# A nanobody against a peptidyl-prolyl cis-trans isomerase

The target is a eukaryotic peptidyl-prolyl cis-trans isomerase: MSQVRASHLLIKHRGSRRPASRLSDNITRSKEEAIEILLGLRAKIVAGEARFEDLSVQYSDCSSGSRGGDLGPFGRGMMQKPFEDATYALQVGELSGVVDTDSGVHVILRTA

The starting binder is a nanobody of 112 residues: EVQLVESGGGLVQAGGSLRLSCVASGIDSDVDDMAWYRQPPGNERDWVATIYKRKINYADSVKGRFTVSRDNAKNTLYLQMNSLEPEDTATYYCWDIEEFIWGQGTLVTVSS

Predicted starting complex, target first:
């Protein structure tokens, strides 16, 4: 009923629950380095210098990155709590700050 | 890359039982944080049960009838479904909470 739709860009680090992805078999960067990378990508999106979807294809450590980061619709209870709370706090079209979960660090774009 | 494959679905009479399996592959580490969802025909996906940080929670509609277990040696999540009712008819999916990955689903049909 209160479903949202969002895309995300995930940068994993060595402390991530599973420090491997479609982009790397072994992710060794620190959390601090992952945040720095993510903030750099976010700045490009905000400045209009790159599209969220294109950066997700290139950089996201989530399998959804191959789909521009799209996770489709979801409701409460489905996602990790920090991810859920951050998404529900966004307006449609709004881009989050850095969101930290056991998966890694994310920027979230609410699309519905 | 992590892939999830559900199996064990089928046609069963009301009051019967089924055990579903979700086999995870492409993993260098254990897959610990998982959920079961179901999608009744023509409806949205409904949460069924979650193992998260070794705690198991169930939706009220299945509590006492369904049991989640996991065999880490086989990277397999199970859903034991007892006392099945026609409203349990759905495609059942496992969901990897931390990798944001769905399986392809296994159909359960409960006849009157």
């Amino acid at each position: 009923m209160s479903q949202v739709r969002a895309s995300h860009l995930l940068i994993k680090h060595r402390g991530s629950r599973r420090p491997a992805s479609r982009l790397s078999d072994n992710i060794t960067r620190s959390k601090e380095e992952a945040i720095e990378i993510l903030l750099g990508l976010r700045a490009k999106i905000v400045a209009g210098e790159a599209r969220f979807e294109d950066l997700s294809v290139q950089y996201s450590d989530c399998s959804s990155g191959s789909r521009g980061g799209d996770l489709g619709p979801f409701g409460r209870g489905m996602m990790q709590k920090p991810f859920e709370d951050a998404t529900y706090a966004l307006q449609v079209g709004e881009l989050s700050g850095v969101v930290d979960t056991d998966s890694g660090v994310h920027v979230i774009l609410r699309t519905a | 890359e992590v892939q999830l494959v559900e199996s064990g679905g089928g046609l069963v009479q009301a009051g019967g039982s089924l055990r579903l399996s979700c086999v995870a592959s492409g993993i260098d580490s254990d897959v610990d944080d998982m959920a079961w969802y179901r999608q009744p025909p023509g409806n949205e996906r409904d949460w069924v049960a979650t193992i998260y940080k070794r705690k198991i929670n169930y939706a009220d509609s299945v509590k006492g009838r369904f049991t989640v277990s996991r065999d880490n040696a086989k990277n397999t999540l199970y859903l034991q479904m007892n006392s099945l009712e026609p409203e349990d008819t759905a495609t059942y999916y496992c969901w990897d909470i931390e990798e944001f990955i769905w399986g392809q689903g296994t159909l359960v049909t409960v006849s009157s």

All structures here are computed, and the effect of each substitution is inferred from those predictions rather than measured. Numbering is sequential along each chain and follows no antibody scheme.

The starting design sits on the target mainly through CDR3. Its Phe100 lies among target His8, Cys62, Leu71, Met79, Phe83 and His106, while its Trp95 rests against target Met78 and Met79. Framework Tyr37 and Trp102 also meet target Met78. Binder Asp32 and Glu98 form salt bridges with target Arg17, Asp96 with target Arg18, Glu99 with target Lys12 and Arg18, and Lys53 with target Asp102. Each variant is compared with the parent sequence, the best design up to that point.

1. The p.Asp32Glu + p.Asp33Trp variant's affinity is estimated to be lower than the parent's. In CDR1, the longer Glu32 keeps the salt bridge to target Arg17, and Trp33 reaches target Gln80 where aspartate had no steady partner. Binder Lys53, however, loses its bridge to target Asp102, which may outweigh the added packing.

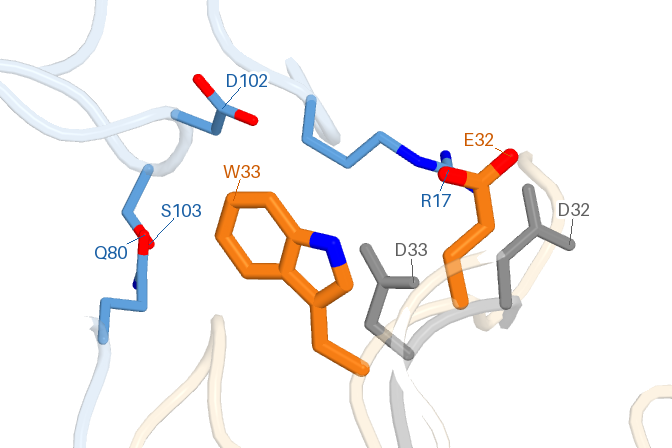
Binder p.Asp32Glu + p.Asp33Trp, with old side chains gray, new ones orange, and target Arg17, Gln80, Asp102 and Ser103 blue. Throughout, dashed lines are the polar contacts of just the one model drawn; the description keeps to bonds found in a majority of the models.

2. If p.Trp95Val is engineered into this binder, the target is predicted to find it a far looser partner. Tryptophan covers target Met78 and Met79 and hydrogen-bonds to the Met78 backbone. The variant has no reliable modelled position, plausibly because valine offers neither the broad ring nor its hydrogen-bond donor.

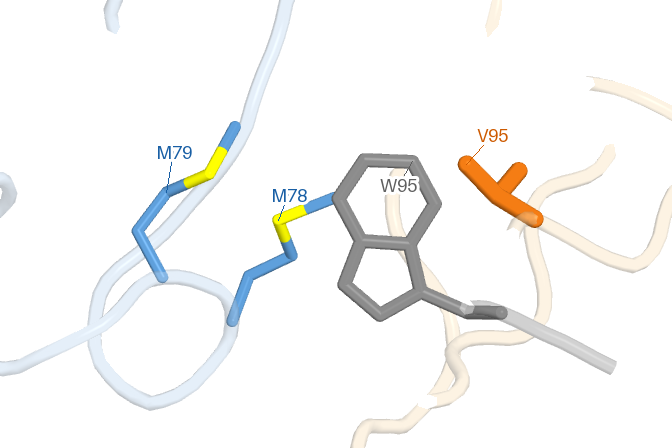
Binder p.Trp95Val beside target Met78 and Met79.

3. After p.Asp28His + p.Glu99Ser, the binder is expected to show a large loss in affinity. His28 only grazes target Arg18, and Ser99 gives up the salt bridges to target Lys12 and Arg18. Binder Glu98 switches its bridge from target Arg17 to Lys12 and loses its backbone hydrogen bond to target Ser103. The missing charge is the likelier cause, though the substitutions are not separated.

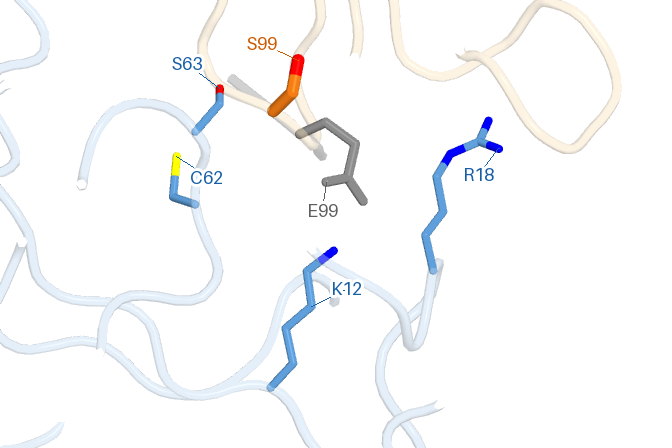
Binder p.Glu99Ser with target Lys12, Arg18, Cys62 and Ser63.

4. For predicted binding, p.Asp30Asn is about neutral, and the parent sequence stands. Asp30 in CDR1 merely brushes target Arg17 and Arg18, whereas Asn30 hydrogen-bonds to Arg18. New bonds at this probably exposed site may do little more than replace bonds to water.

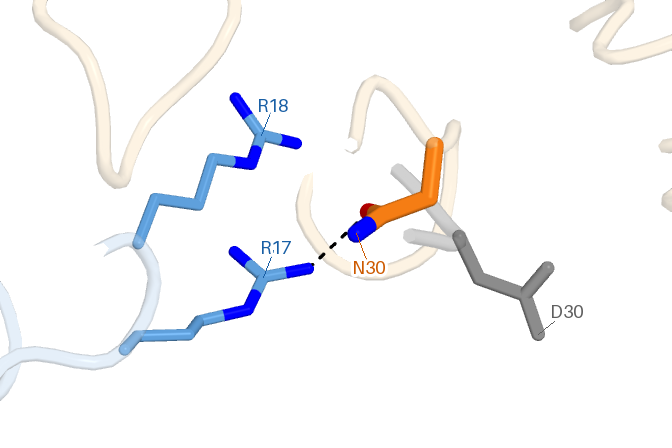
Binder p.Asp30Asn near target Arg17 and Arg18, with the old binder laid onto the new pose.

5. The affinity of p.Trp95Met + p.Glu99Asp is estimated to be far below the parent's, and no dependable complex emerges. Methionine lacks the ring that hydrogen-bonds to target Met78, and aspartate shortens the reach toward target Lys12 and Arg18. Either could be responsible.

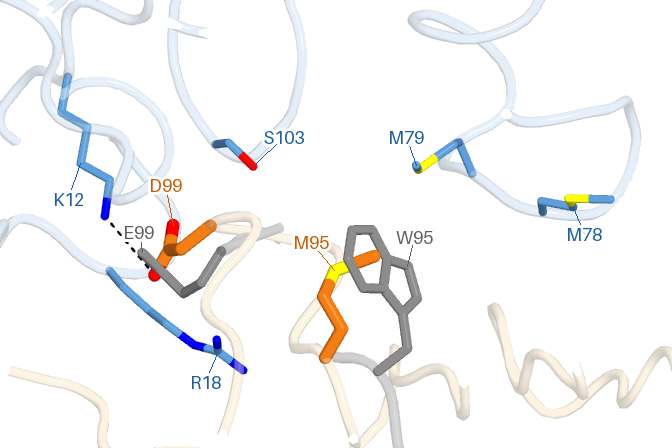
Binder p.Trp95Met + p.Glu99Asp with target Lys12, Arg18, Met78, Met79 and Ser103.

6. With p.Asp28Phe + p.Tyr52Trp engineered in, the target is predicted to find the binder a tighter partner. Asp28 has no steady contact, but Phe28 lies against target Arg18, Pro19 and Ala20, a loop whose aliphatic surfaces suit an aromatic ring. In CDR2, Trp52 settles against target Gln80, which tyrosine scarcely reaches. Either may supply the gain, and both enter the parent sequence.

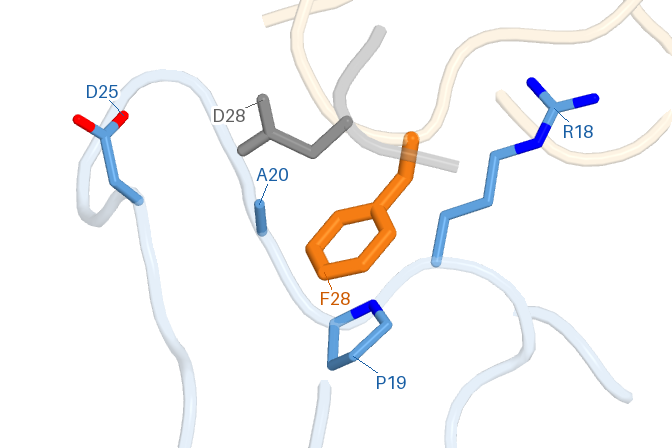
Binder p.Asp28Phe with target Arg18, Pro19, Ala20 and Asp25.

7. After p.Ile97Leu, the binder is expected to show roughly the parent's affinity. Both isomers pack against target Gln80 and hydrogen-bond to it through the backbone, which may explain the tolerance. Leucine adds contact with target Met79 without evident benefit and is not retained.

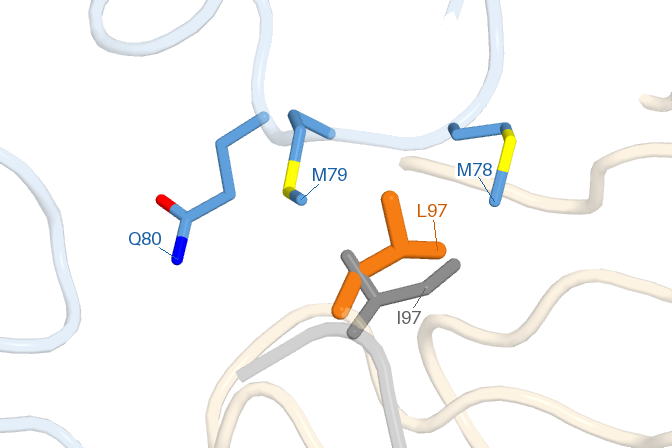
Binder p.Ile97Leu beside target Met78, Met79 and Gln80.

8. For predicted binding, p.Asp33Glu + p.Phe100Ser is severely detrimental. In the parent, Asp33 pairs with target Arg17, and Phe100 fills the pocket lined by target His8, Leu71, Met79, Phe83 and His106. The variant cannot be placed with confidence. A small polar serine would leave that largely hydrophobic pocket empty, probably a greater disturbance than lengthening an acid.

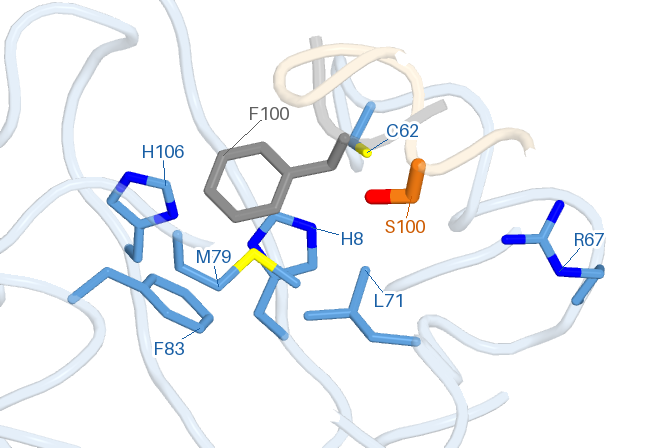
Binder p.Phe100Ser with target His8, Cys62, Arg67, Leu71, Met79, Phe83 and His106.

9. The p.Glu99Asp + p.Phe100Leu variant's affinity is estimated to be far lower than the parent's, and its pose is uncertain. Charge and hydrophobicity are both conserved, which suggests that reach toward target Lys12, aromatic shape in the pocket, or both are important.

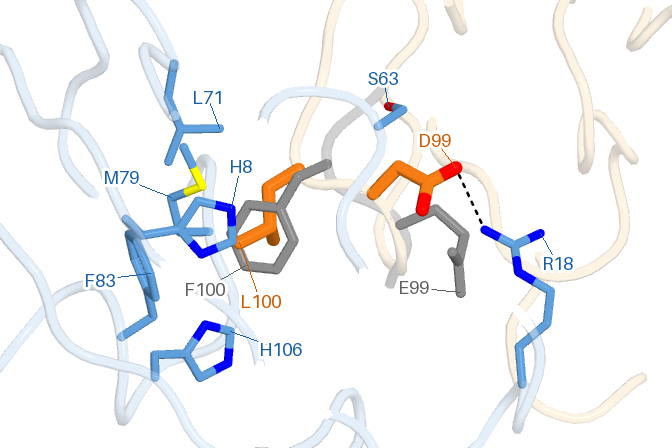
Binder p.Glu99Asp + p.Phe100Leu with target His8, Arg18, Ser63, Leu71, Met79, Phe83 and His106.

10. If p.Glu99Asn is introduced, the target is predicted to find the binder a much looser partner. Glu99 pairs with target Lys12 and lies along target Arg18, whereas the shorter, neutral asparagine yields no trustworthy pose. This variant isolates position 99, though it does not distinguish charge from length.

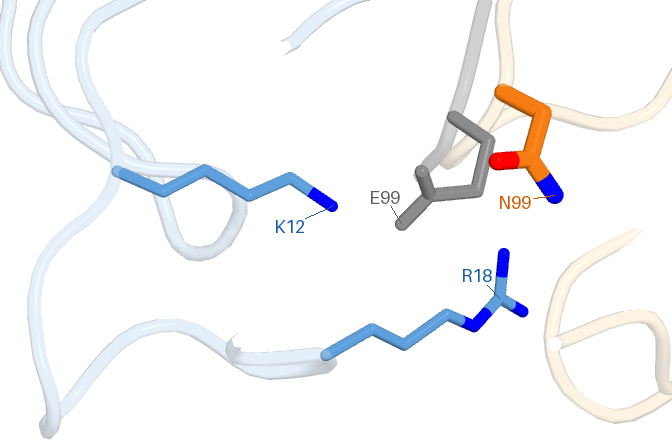
Binder p.Glu99Asn beside target Lys12 and Arg18.

11. After p.Met34Leu + p.Glu98Ile, the binder is expected to gain affinity, and both substitutions are carried forward. Glu98 holds a negative charge near target Asp102. Ile98 removes it, packs against target Arg17, Arg18, Asp102 and Ser103, and keeps the backbone hydrogen bond to Ser103. Relief of repulsion is a plausible explanation. Binder residue 34 has no steady contact in either form, but could act indirectly.

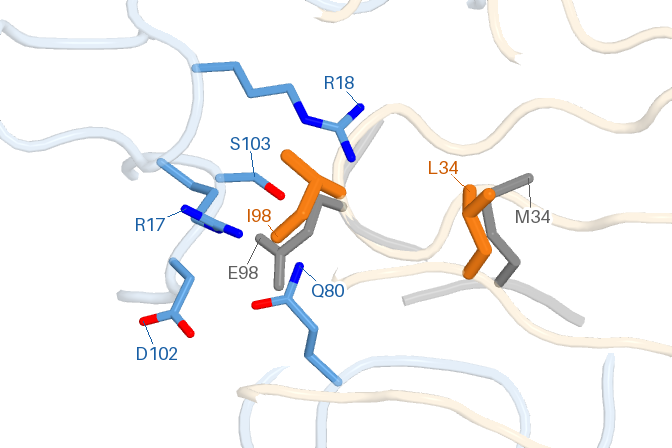
Binder p.Met34Leu + p.Glu98Ile with target Arg17, Arg18, Gln80, Asp102 and Ser103.

12. For modelled binding, p.Ile98Asp is strongly detrimental. Aspartate still touches target Arg17 and Arg18 and hydrogen-bonds to target Ser103, but the backbone bond to that serine and the packing against target Asp102 disappear. Binder Asp32 also loses its bridge to target Arg17, and Ile97 its backbone bond to target Gln80. An acid again appears to suit this site less well than isoleucine.

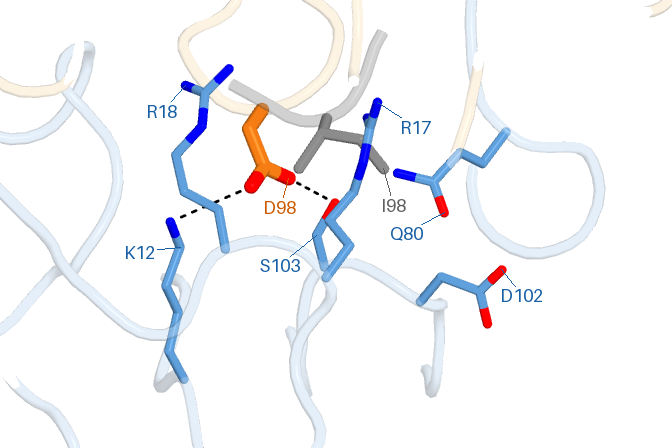
Binder p.Ile98Asp with target Lys12, Arg17, Arg18, Gln80, Asp102 and Ser103.

13. The affinity of p.Ser29Gly + p.Ile101Pro is estimated to be far below the parent's. Ser29 and Ile101 only skim target Arg17 and Ser63, respectively, and their replacements make no steady contact. Binder Phe100 loses touch with target Cys62, and Ile98 with target Asp102. Proline may distort CDR3, or glycine may loosen CDR1, but the contacts alone do not explain so large a loss.

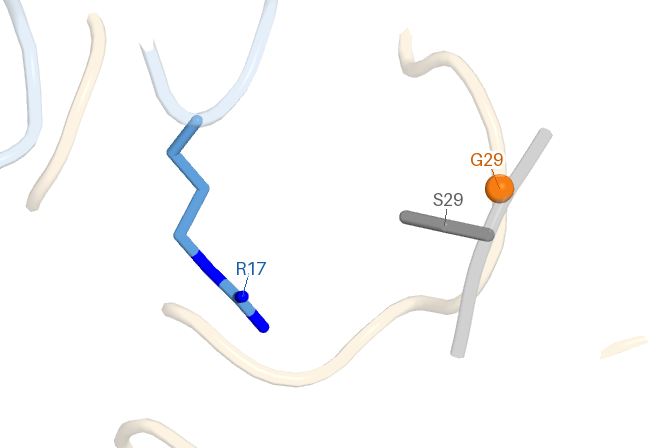
Binder p.Ser29Gly near target Arg17.

14. With p.Asp33Trp + p.Glu99Gln engineered in, the target is predicted to find the binder a far looser partner. Trp33 still lies against target Arg17 but forfeits salt bridges to it and to target Arg18. Gln99 replaces the bridges to target Lys12 and Arg18 with a hydrogen bond to Lys12. Since glutamine preserves length, the result suggests that this basic patch needs opposing charge from one or both positions.

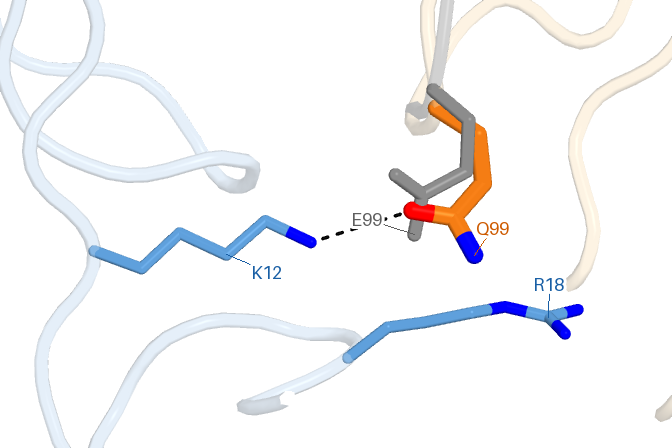
Binder p.Glu99Gln beside target Lys12 and Arg18.

15. After p.Glu99Tyr + p.Phe100Tyr, the binder is expected to show a large loss in affinity, with no reliable bound arrangement. Tyr99 cannot form the salt bridges to target Lys12 and Arg18, and Tyr100 would bring a hydroxyl into the pocket around target Leu71 and Phe83. Their separate costs are unknown.

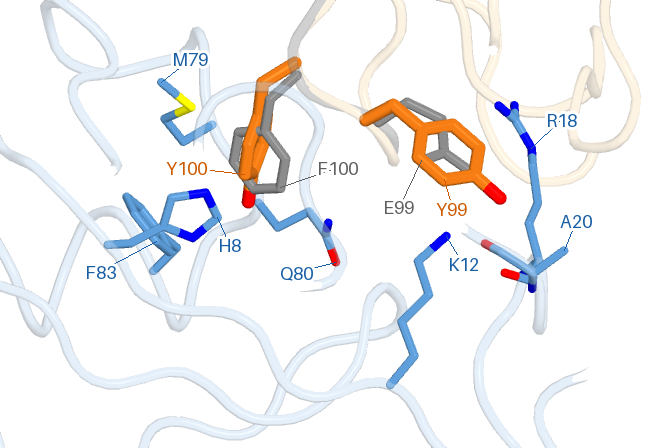
Binder p.Glu99Tyr + p.Phe100Tyr laid onto the earlier design's pose, with target His8, Lys12, Arg18, Ala20, Met79, Gln80 and Phe83.

16. For predicted binding, p.Ser29Ala is beneficial, and it is retained. Serine hardly meets target Arg17, and alanine has no steady contact. Nearby, binder Ile27 gains packing against target Asp25, and Phe28 against target Pro19 and Ala20, although contacts with target Asp102 and the Asp33 bridge to target Arg18 lapse. Alanine may favor a CDR1 shape that presents its neighbors better.

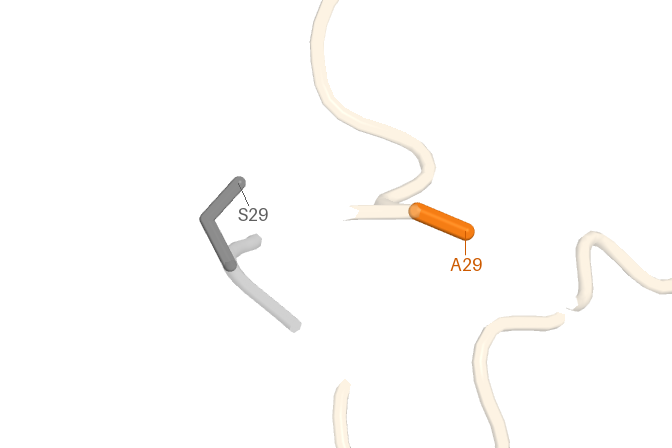
Binder p.Ser29Ala, with the old binder laid onto the new pose and no target residue close enough to draw.

The best design overall carries p.Asp28Phe + p.Ser29Ala + p.Met34Leu + p.Tyr52Trp + p.Glu98Ile. Its interface is modelled with confidence, and its predicted binding is far better than that of the starting design.

Its sequence is: EVQLVESGGGLVQAGGSLRLSCVASGIFADVDDLAWYRQPPGNERDWVATIWKRKINYADSVKGRFTVSRDNAKNTLYLQMNSLEPEDTATYYCWDIIEFIWGQGTLVTVSS

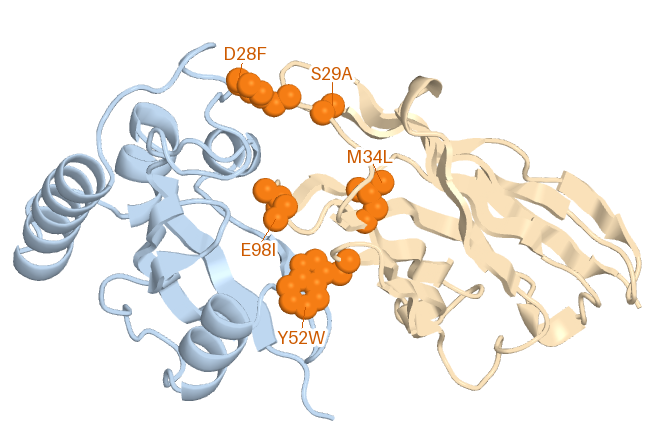
The whole final complex, with the target pale blue, the binder pale orange, and side chains that differ from the start as orange spheres.

Against this target, the predictions favor a CDR3 that keeps Trp95 over target Met78 and Met79, Glu99 at target Lys12 and Arg18, and Phe100 in the hydrophobic pocket. Single substitutions support the first two, whereas Phe100 is only ever changed alongside another residue. The predictions also favor a branched nonpolar side chain at binder position 98 and alanine at 29. Aromatic rings at binder positions 28 and 52 help as a pair, and the best design keeps its CDR1 aspartates facing target Arg17 and Arg18. Best avoided are an acid near target Asp102, a smaller side chain at binder position 95 and any shortening or neutralizing of binder Glu99. On paired evidence only, the same caution applies to replacing binder Phe100, to tryptophan at 33, and to glycine at 29 together with proline at 101.